User: The target is a bacterial DUF5615 domain-containing protein: MIKFLLDQNLSPKTVAFLRSLGWEAKDLRELGKSGADDHEIYELAKAGNWIFVTYDLDFSRRFMADKKLEGLILLRVHPQTVEILHPVLQDFLQKVKPEDLRGSIATLELHRYRLRKVRG

The starting antibody Fv, numbered sequentially along each chain, is: VH: QVQLVQSGAEVKKPGSSVKVSCKASGGTLSGYRVHWVRQAPGQGLEWMGIIYVNIGSAYYNQRFKGRVTITADESTSTAYMELSSLRSEDTAVYYCAREEAFFDSLGYLGVWGQGTLVTVSS VL: DIVMTQTPLSLSVTPGQPASISCRSSQSLEDIFGDNFLHWYLQKPGQSPQLLIYEASNRFSGVPDRFSGSGSGTDFTLKISRVEAEDVGVYYCMQAKQAPLTFGQGTKLEIK

Predicted starting complex, target first:
Amino acid sequence: MIKFLLDQNLSPKTVAFLRSLGWEAKDLRELGKSGADDHEIYELAKAGNWIFVTYDLDFSRRFMADKKLEGLILLRVHPQTVEILHPVLQDFLQKVKPEDLRGSIATLELHRYRLRKVRG
Amino acid sequence: QVQLVQSGAEVKKPGSSVKVSCKASGGTLSGYRVHWVRQAPGQGLEWMGIIYVNIGSAYYNQRFKGRVTITADESTSTAYMELSSLRSEDTAVYYCAREEAFFDSLGYLGVWGQGTLVTVSS
Amino acid sequence: DIVMTQTPLSLSVTPGQPASISCRSSQSLEDIFGDNFLHWYLQKPGQSPQLLIYEASNRFSGVPDRFSGSGSGTDFTLKISRVEAEDVGVYYCMQAKQAPLTFGQGTKLEIK
Repeated sequence: MIKFLLDQNLSPKTVAFLRSLGWEAKDLRELGKSGADDHEIYELAKAGNWIFVTYDLDFSRRFMADKKLEGLILLRVHPQTVEILHPVLQDFLQKVKPEDLRGSIATLELHRYRLRKVRG
Repeated sequence: QVQLVQSGAEVKKPGSSVKVSCKASGGTLSGYRVHWVRQAPGQGLEWMGIIYVNIGSAYYNQRFKGRVTITADESTSTAYMELSSLRSEDTAVYYCAREEAFFDSLGYLGVWGQGTLVTVSS
Repeated sequence: DIVMTQTPLSLSVTPGQPASISCRSSQSLEDIFGDNFLHWYLQKPGQSPQLLIYEASNRFSGVPDRFSGSGSGTDFTLKISRVEAEDVGVYYCMQAKQAPLTFGQGTKLEIK
């Protein structure tokens, strides 16, 4: 069962969009964690077995080092507007096998996707 | 083996528009991303934009802001590029190109159309 | 935008001799996984571009082994160990690290 946790820098429209596609998703604001630092956010995502969705590269580095997250989606789409981001998310999620997100980092660019297993 | 077949050469006046088609043969565009690239005479290649064929969403090089429109008809496996407010410097060969993979893409353009010469002259 | 700079812009080569083309990017083309998103194309006279090398060093299917690519980060090289007549055309590097995709100016290879 795949569930997404969205970083607070993403628009609230993005969690609503993911739910409209049929995915279980929450953002950090909904968990009362507005203003938490990156360490607190990482530990929360780890403890809850969330696939964490973020623009912040440092989460990917930490995940590679400790291998403890359920998974990570690293957004590299610019500009960071929902009009650009949402079609990219929809296309990616239509194509990825949900099981392949577990233990993996996915990087999403405007023109390409990459998926790399981190936890063997 | 997929082939991309583009519409024929066009001669246009400044200020008009042109619409170039790109149809897949022996394969499909469905689920793929299609790019448009142009090449002015004696010059290099310039990326114009990309479309996600299954969603219909297109993204453009800001250099062409407001002048280029990329669309697709998934049911006919045909992509289109329309360039408006034509200028003489828009004289170029226009190529469509498809990515080799629709998932976990390596970002290279493996299948190219034959090109469409658009000449803009008064 | 990532600027791609090729040198030389033209080469005149005796058949059987080696050729080398340099491509430099204004930013690293290495992704977070260590892969370099630099691709090489050949455009033969009157033809569309065709892929030669992907991800800096991998030959595309059907490309002769006299073609090789190397480099990482911002500096990349395409080598032809022994140039043949069918190698005539314009060689382009292209970055696919980020949009907009950008090409080098091209290197025209001619047979002397």

Advisor: Every structure and effect on binding here is a computed prediction, not a measurement.

User: Is the effect of VH R33K on predicted affinity positive, negative, or null?

Advisor: Strongly negative. In CDR-H1, VH R33 forms a salt bridge with target D91 and hydrogen-bonds to the target H111 backbone. With lysine, the complex cannot be modelled reliably, so keeping the charge is apparently not enough in this setting.

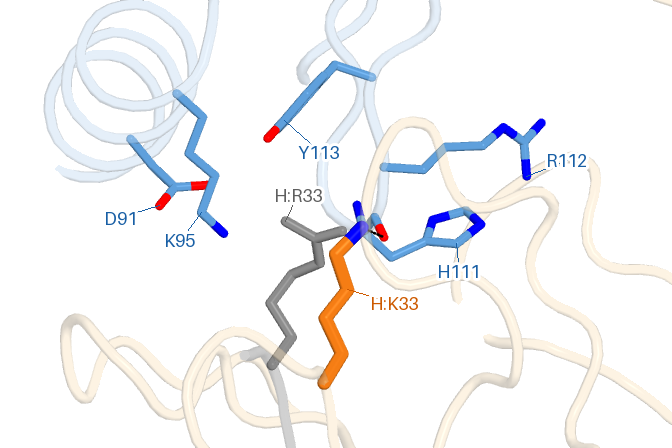
VH R33K near target D91, K95 and H111, with the old side chain gray, the new one orange and target residues blue. Here and below, any dashes link polar atoms that lie close in one sampled model; some don't hold up in repeat predictions, and the text doesn't count them.

User: Choose one label for VL K97R: beneficial, detrimental, or neutral.

Advisor: Detrimental, by a large predicted margin. VL K97 in CDR-L3 hydrogen-bonds to target R112 through its own backbone. Arginine could in principle do the same, but the variant's placement is too uncertain for contacts to explain the loss.

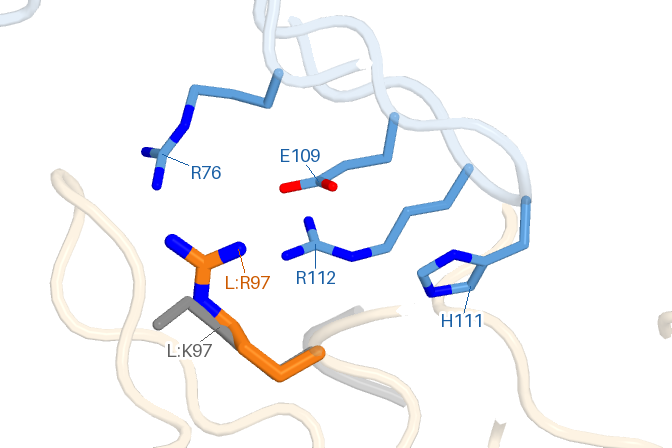
VL K97R, overlaid on the earlier pose, near target E109, H111 and R112.

User: Does VH R33E/VL Q98E cost us anything in binding to the target?

Advisor: Yes, much predicted binding is lost, and no reliable arrangement emerges. VH E33 would put a negative charge beside target D91, plausibly turning attraction into repulsion. VL Q98 in CDR-L3 only grazes target E109 and H111, but its replacement may also contribute.

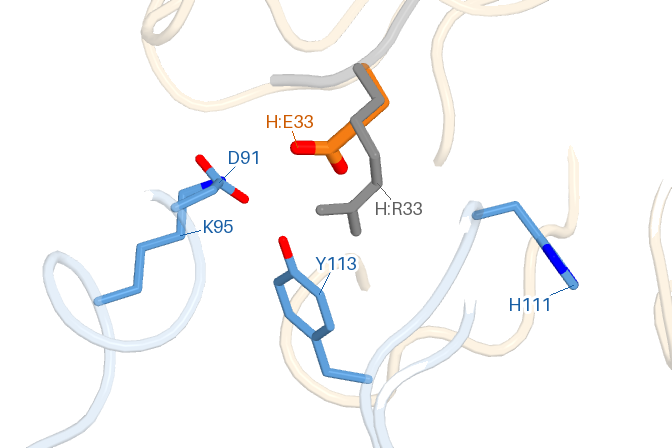
VH R33E, overlaid on the earlier pose, near target D91, K95 and H111.

User: Is VH R33K/VH S57W/VL K97L harmful or helpful?

Advisor: Helpful, the prediction suggests, and this variant becomes the running best. VH K33 keeps the salt bridge to target D91 and trades the backbone hydrogen bond for packing against target H111 and Y113. In CDR-H2, VH W57 covers target I84 and P87, where serine reaches only P87. VL L97 retains the backbone bond to target R112. No substitution can take the credit alone.

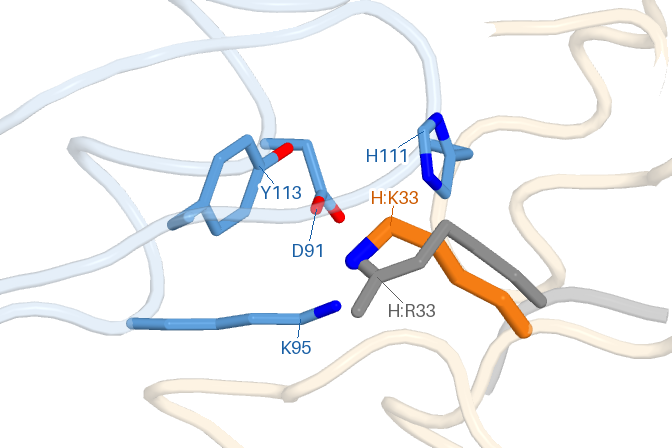
VH R33K beside target D91, K95, H111 and Y113.

User: Compare the VH K33R/VH W57S variant with the running best: which binds the target more tightly?

Advisor: The running best is predicted to, by far. VH R33 regains its bond to the target H111 backbone but gives up the packing on target H111 and Y113, while VH S57 loses target I84. Only VL K97L remains, so it appears insufficient by itself.

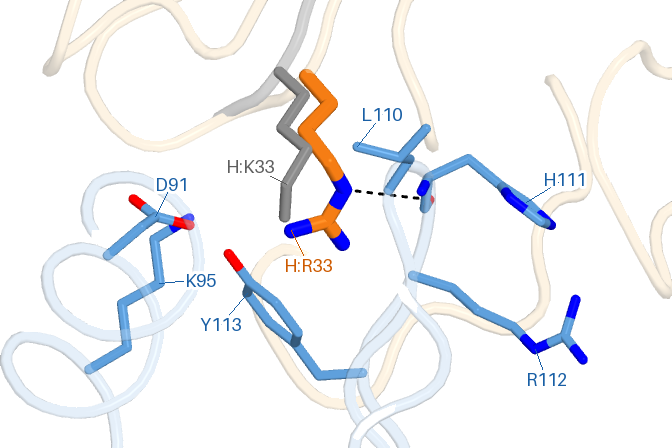
VH K33R beside target D91, H111 and Y113.

User: Gain, loss or no change from VH Y52W/VH S105Q/VL Q98L?

Advisor: A predicted loss. Tryptophan at VH 52 in CDR-H2 adds packing but drops tyrosine's hydrogen bond to the target L110 backbone. In CDR-H3, VH Q105 loses serine's backbone pairing with target Y113. VL L98 reaches target H78, yet the added packing may not repay the lost bonds.

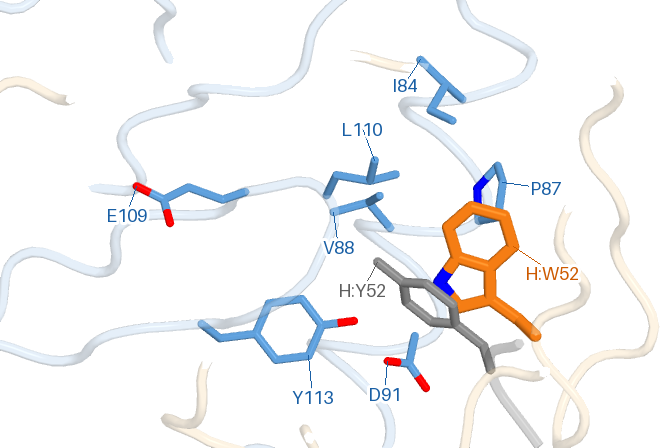
VH Y52W among target P87, V88, D91 and L110.

User: Is the effect of VH N54Q on predicted affinity positive, negative, or null?

Advisor: About null, so the running best stays. VH N54 in CDR-H2 hydrogen-bonds to target D91 and Q94, whereas the longer glutamine only brushes target Q94 and K95. Those bonds may bring little net benefit, since water can also satisfy these groups.

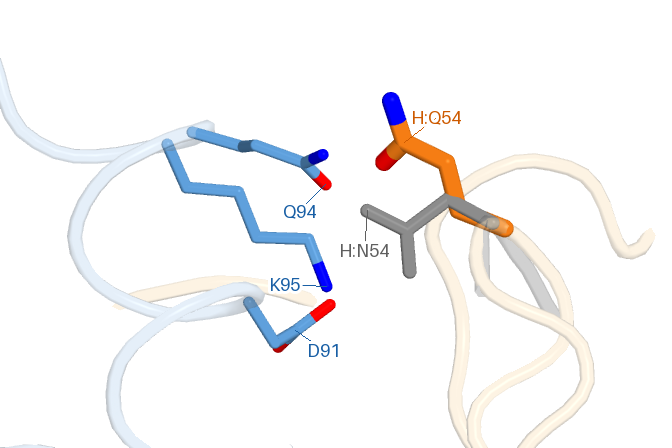
VH N54Q near target D91, Q94 and K95.

User: Which label fits VH N54R/VL F33D: beneficial, detrimental, or neutral?

Advisor: Detrimental, as modelled. VL F33 in CDR-L1 lies across target M64, I105, T107, R114 and R116. Aspartate makes a salt bridge with target R116 but leaves the rest uncovered, probably a poor trade on a partly hydrophobic patch. VH R54 also loses asparagine's hydrogen bonds, so the cause may be shared.

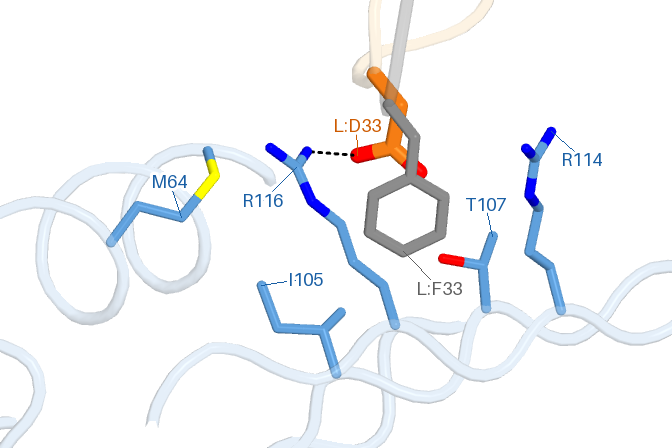
VL F33D against target M64, I105, T107, R114 and R116.

User: Does VH W57S alone cost us anything in binding?

Advisor: No cost; predicted binding roughly holds, and the running best keeps tryptophan. Serine retains target P87 and loses I84, while VH Y59 gains a hydrogen bond to the target I84 backbone, perhaps compensating. This points to VH K33R as the damaging part of the earlier double reversion. Since VH R33K alone fares badly, that lysine seems to help in combination with VL L97.

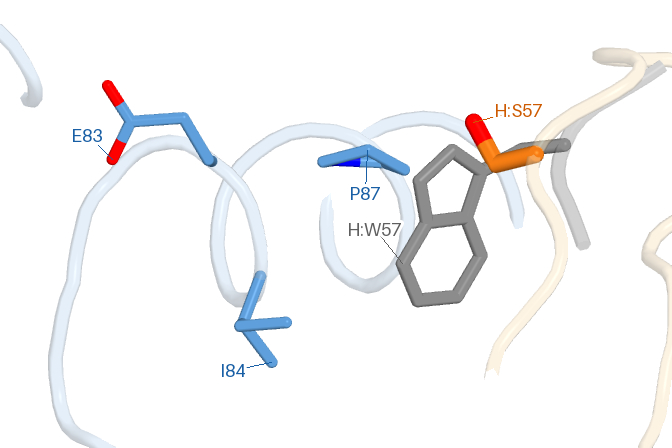
VH W57S beside target E83, I84 and P87.

User: Is VL L101S harmful or helpful?

Advisor: Harmful, going by the prediction. VL L101 in CDR-L3 rests against target H111, which the small, polar serine hardly reaches. VH K33 also loses its packing on target Y113. The histidine ring seems to need a substantial nonpolar neighbour here.

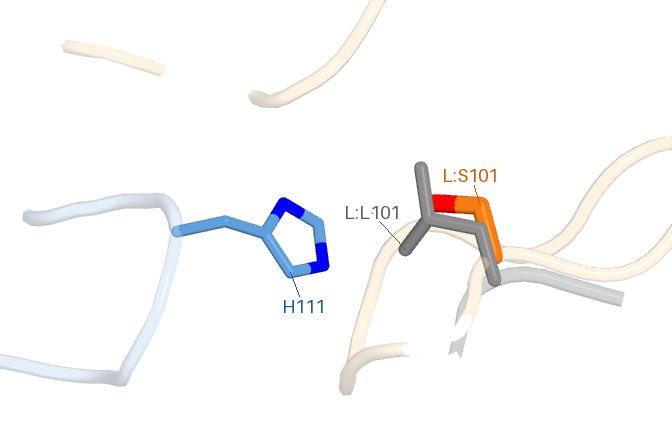
VL L101S next to target H111.

User: Between the VH L106P variant and the running best, which is expected to bind more tightly?

Advisor: The variant, which becomes the running best. VH L106 in CDR-H3 only skims target R112 and R114, and proline skims just R112, so contacts do not explain the gain. Proline restricts the backbone and might steady the loop.

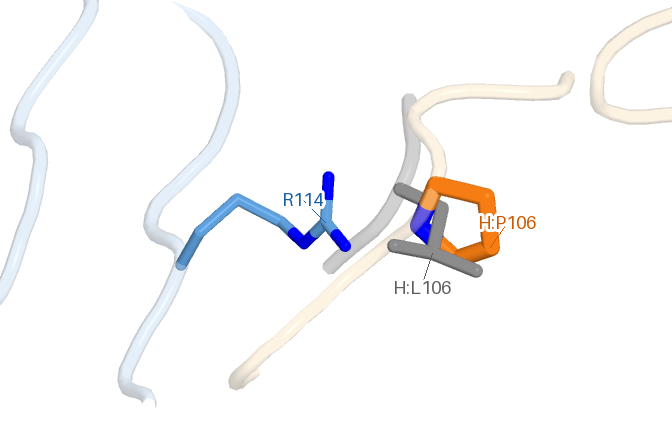
VH L106P near target R114.

User: Gain, loss or no change from VH H35Q/VL A99V?

Advisor: A predicted gain, and both substitutions carry forward. In CDR-L3, VL A99 meets target L110, while the bulkier valine also reaches H111. VH 35 in CDR-H1 has only marginal contact with target H111 either way. VH Y52 and VH W57 now pack against target L110, and VH K33 hydrogen-bonds to target Y113. A snugger fit around this target loop is plausible, though neither substitution is isolated.

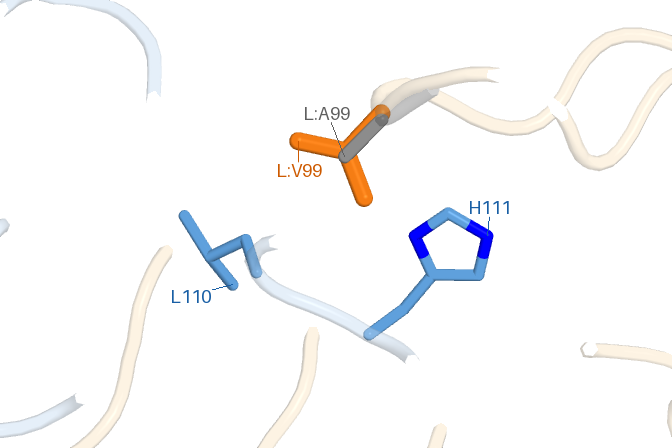
VL A99V against target L110 and H111.

User: On this running best, is the effect of VH K33R/VH W57S on predicted affinity positive, negative, or null?

Advisor: Roughly null, and the running best stays. VH R33 still leans on target Y113 but lacks lysine's hydrogen bond to it and the salt bridge to target D91. VH S57 gives up target I84 and L110. The contacts do not explain this tolerance, but the same pair's large cost earlier suggests that the surrounding sequence matters.

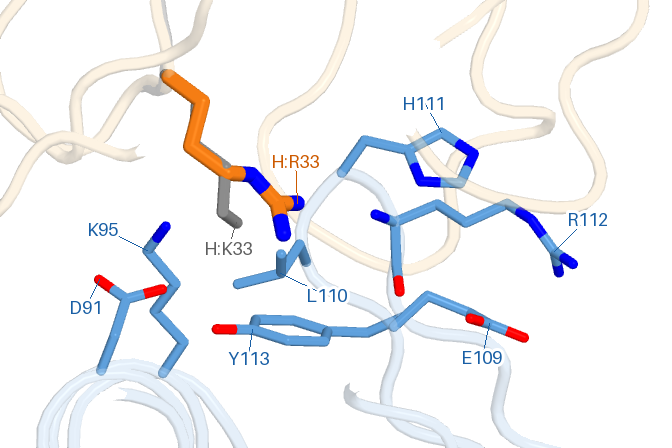
VH K33R near target D91, K95, H111 and Y113.

User: Choose one label for VH Q35H/VL L97K/VL V99A: beneficial, detrimental, or neutral.

Advisor: Detrimental in the prediction. VL A99 loses target H111, VH Y52 and VH W57 stop packing against target L110, and VH K33 loses its hydrogen bond to target Y113. Contacts at VH 35 and VL 97 are unchanged. This fits a benefit from close packing around that loop, without singling out one reversion.

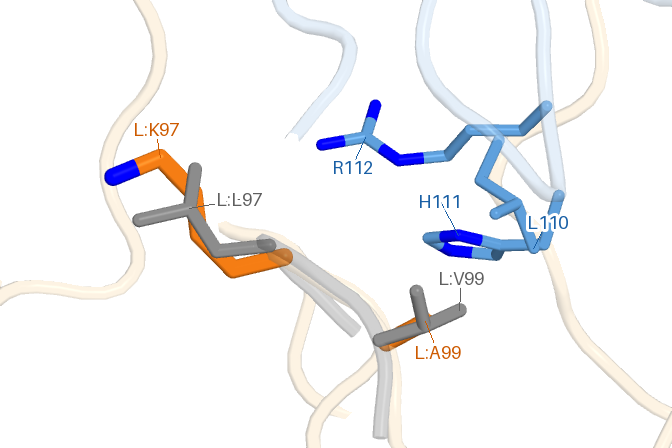
VL L97K and VL V99A beside target L110, H111 and R112.

User: Does VH Y52K/VH Y59M cost us any binding?

Advisor: Yes, the predicted loss is large, with no dependable binding geometry. Both CDR-H2 tyrosines contact target L110, with VH Y52 also on target V88 and D91, and VH Y59 on target I84. Flexible side chains, one of them charged, probably cover this mostly hydrophobic surface less well than aromatic rings.

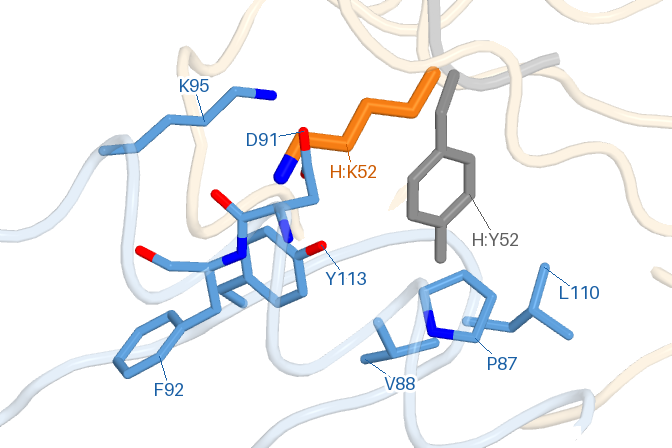
VH Y52K, overlaid on the earlier pose, near target V88, D91 and L110.

User: Is VH G31N/VH N54R/VH W57N harmful or helpful?

Advisor: Very harmful, as computed. In CDR-H1, VH N31 loses glycine's backbone hydrogen bond to target K95. VH N57 scarcely reaches target I84 and P87, which tryptophan covers. VH R54 keeps a hydrogen bond to target Q94 and forms a salt bridge with target D91, but VH K33 loses its own. Since serine is tolerated at VH 57, losing the ring alone is an unlikely explanation; losing glycine or competing for target D91 may matter.

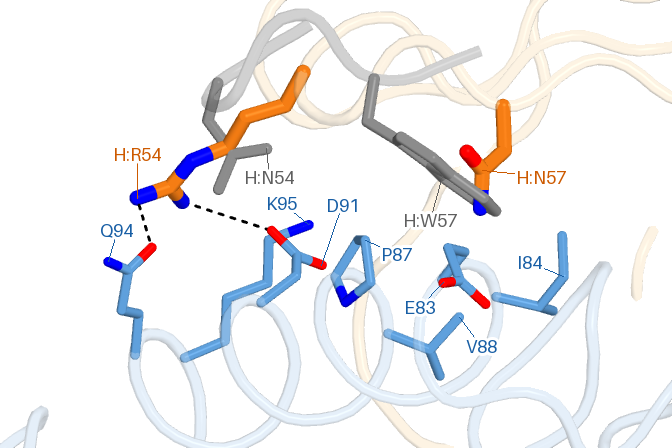
VH N54R and VH W57N near target I84, P87, D91 and Q94.

User: Which design is best overall, and what does this target want from a binder?

Advisor: The best carries VH R33K/VH H35Q/VH S57W/VH L106P/VL K97L/VL A99V. It is predicted to bind far better than the start, with a confidently modelled interface.

Its sequence is: VH: QVQLVQSGAEVKKPGSSVKVSCKASGGTLSGYKVQWVRQAPGQGLEWMGIIYVNIGWAYYNQRFKGRVTITADESTSTAYMELSSLRSEDTAVYYCAREEAFFDSPGYLGVWGQGTLVTVSS VL: DIVMTQTPLSLSVTPGQPASISCRSSQSLEDIFGDNFLHWYLQKPGQSPQLLIYEASNRFSGVPDRFSGSGSGTDFTLKISRVEAEDVGVYYCMQALQVPLTFGQGTKLEIK

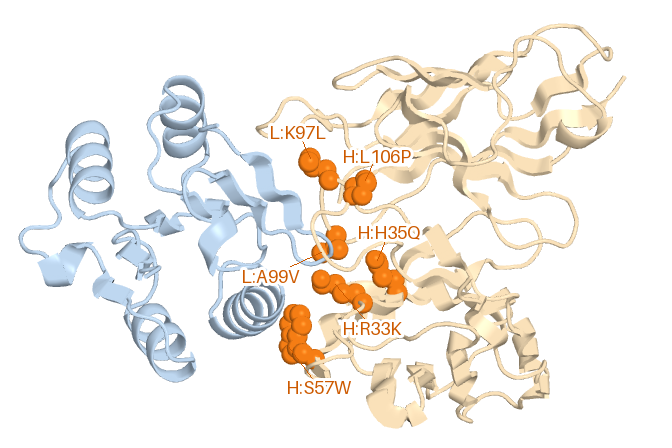
The final complex, with the target pale blue, the binder pale orange and side chains that differ from the start as orange spheres.

The predictions favor close packing around target L110 and H111, with nonpolar side chains at VL V99 and VL L101. They favor tyrosines at VH 52 and VH 59, spanning that loop and the helix bearing target I84 and V88. VH F103 and VL F33 supply further aromatic cover, around target F92 and M64 respectively.

Charges in the preferred model are largely complementary. VH K33 pairs with target D91, although its advantage over arginine depends on context, apparently including VL L97. VL D31, D35 and E55 pair with target R114, but no variant tests them. The CDR-H3 and CDR-L3 backbones hydrogen-bond to the target from H111 to Y113, and proline is favored over leucine at VH 106. There is some freedom at VH 54, which accepts glutamine, and VH 57, which accepts serine.

The predictions disfavor shrinking VL L101 to serine. Less certainly, because the evidence comes from combined substitutions, they also disfavor an acid facing target D91, replacing VH G31, and exchanging the aromatic rings at VH 52, VH 59 or VL 33 for charged or flexible side chains.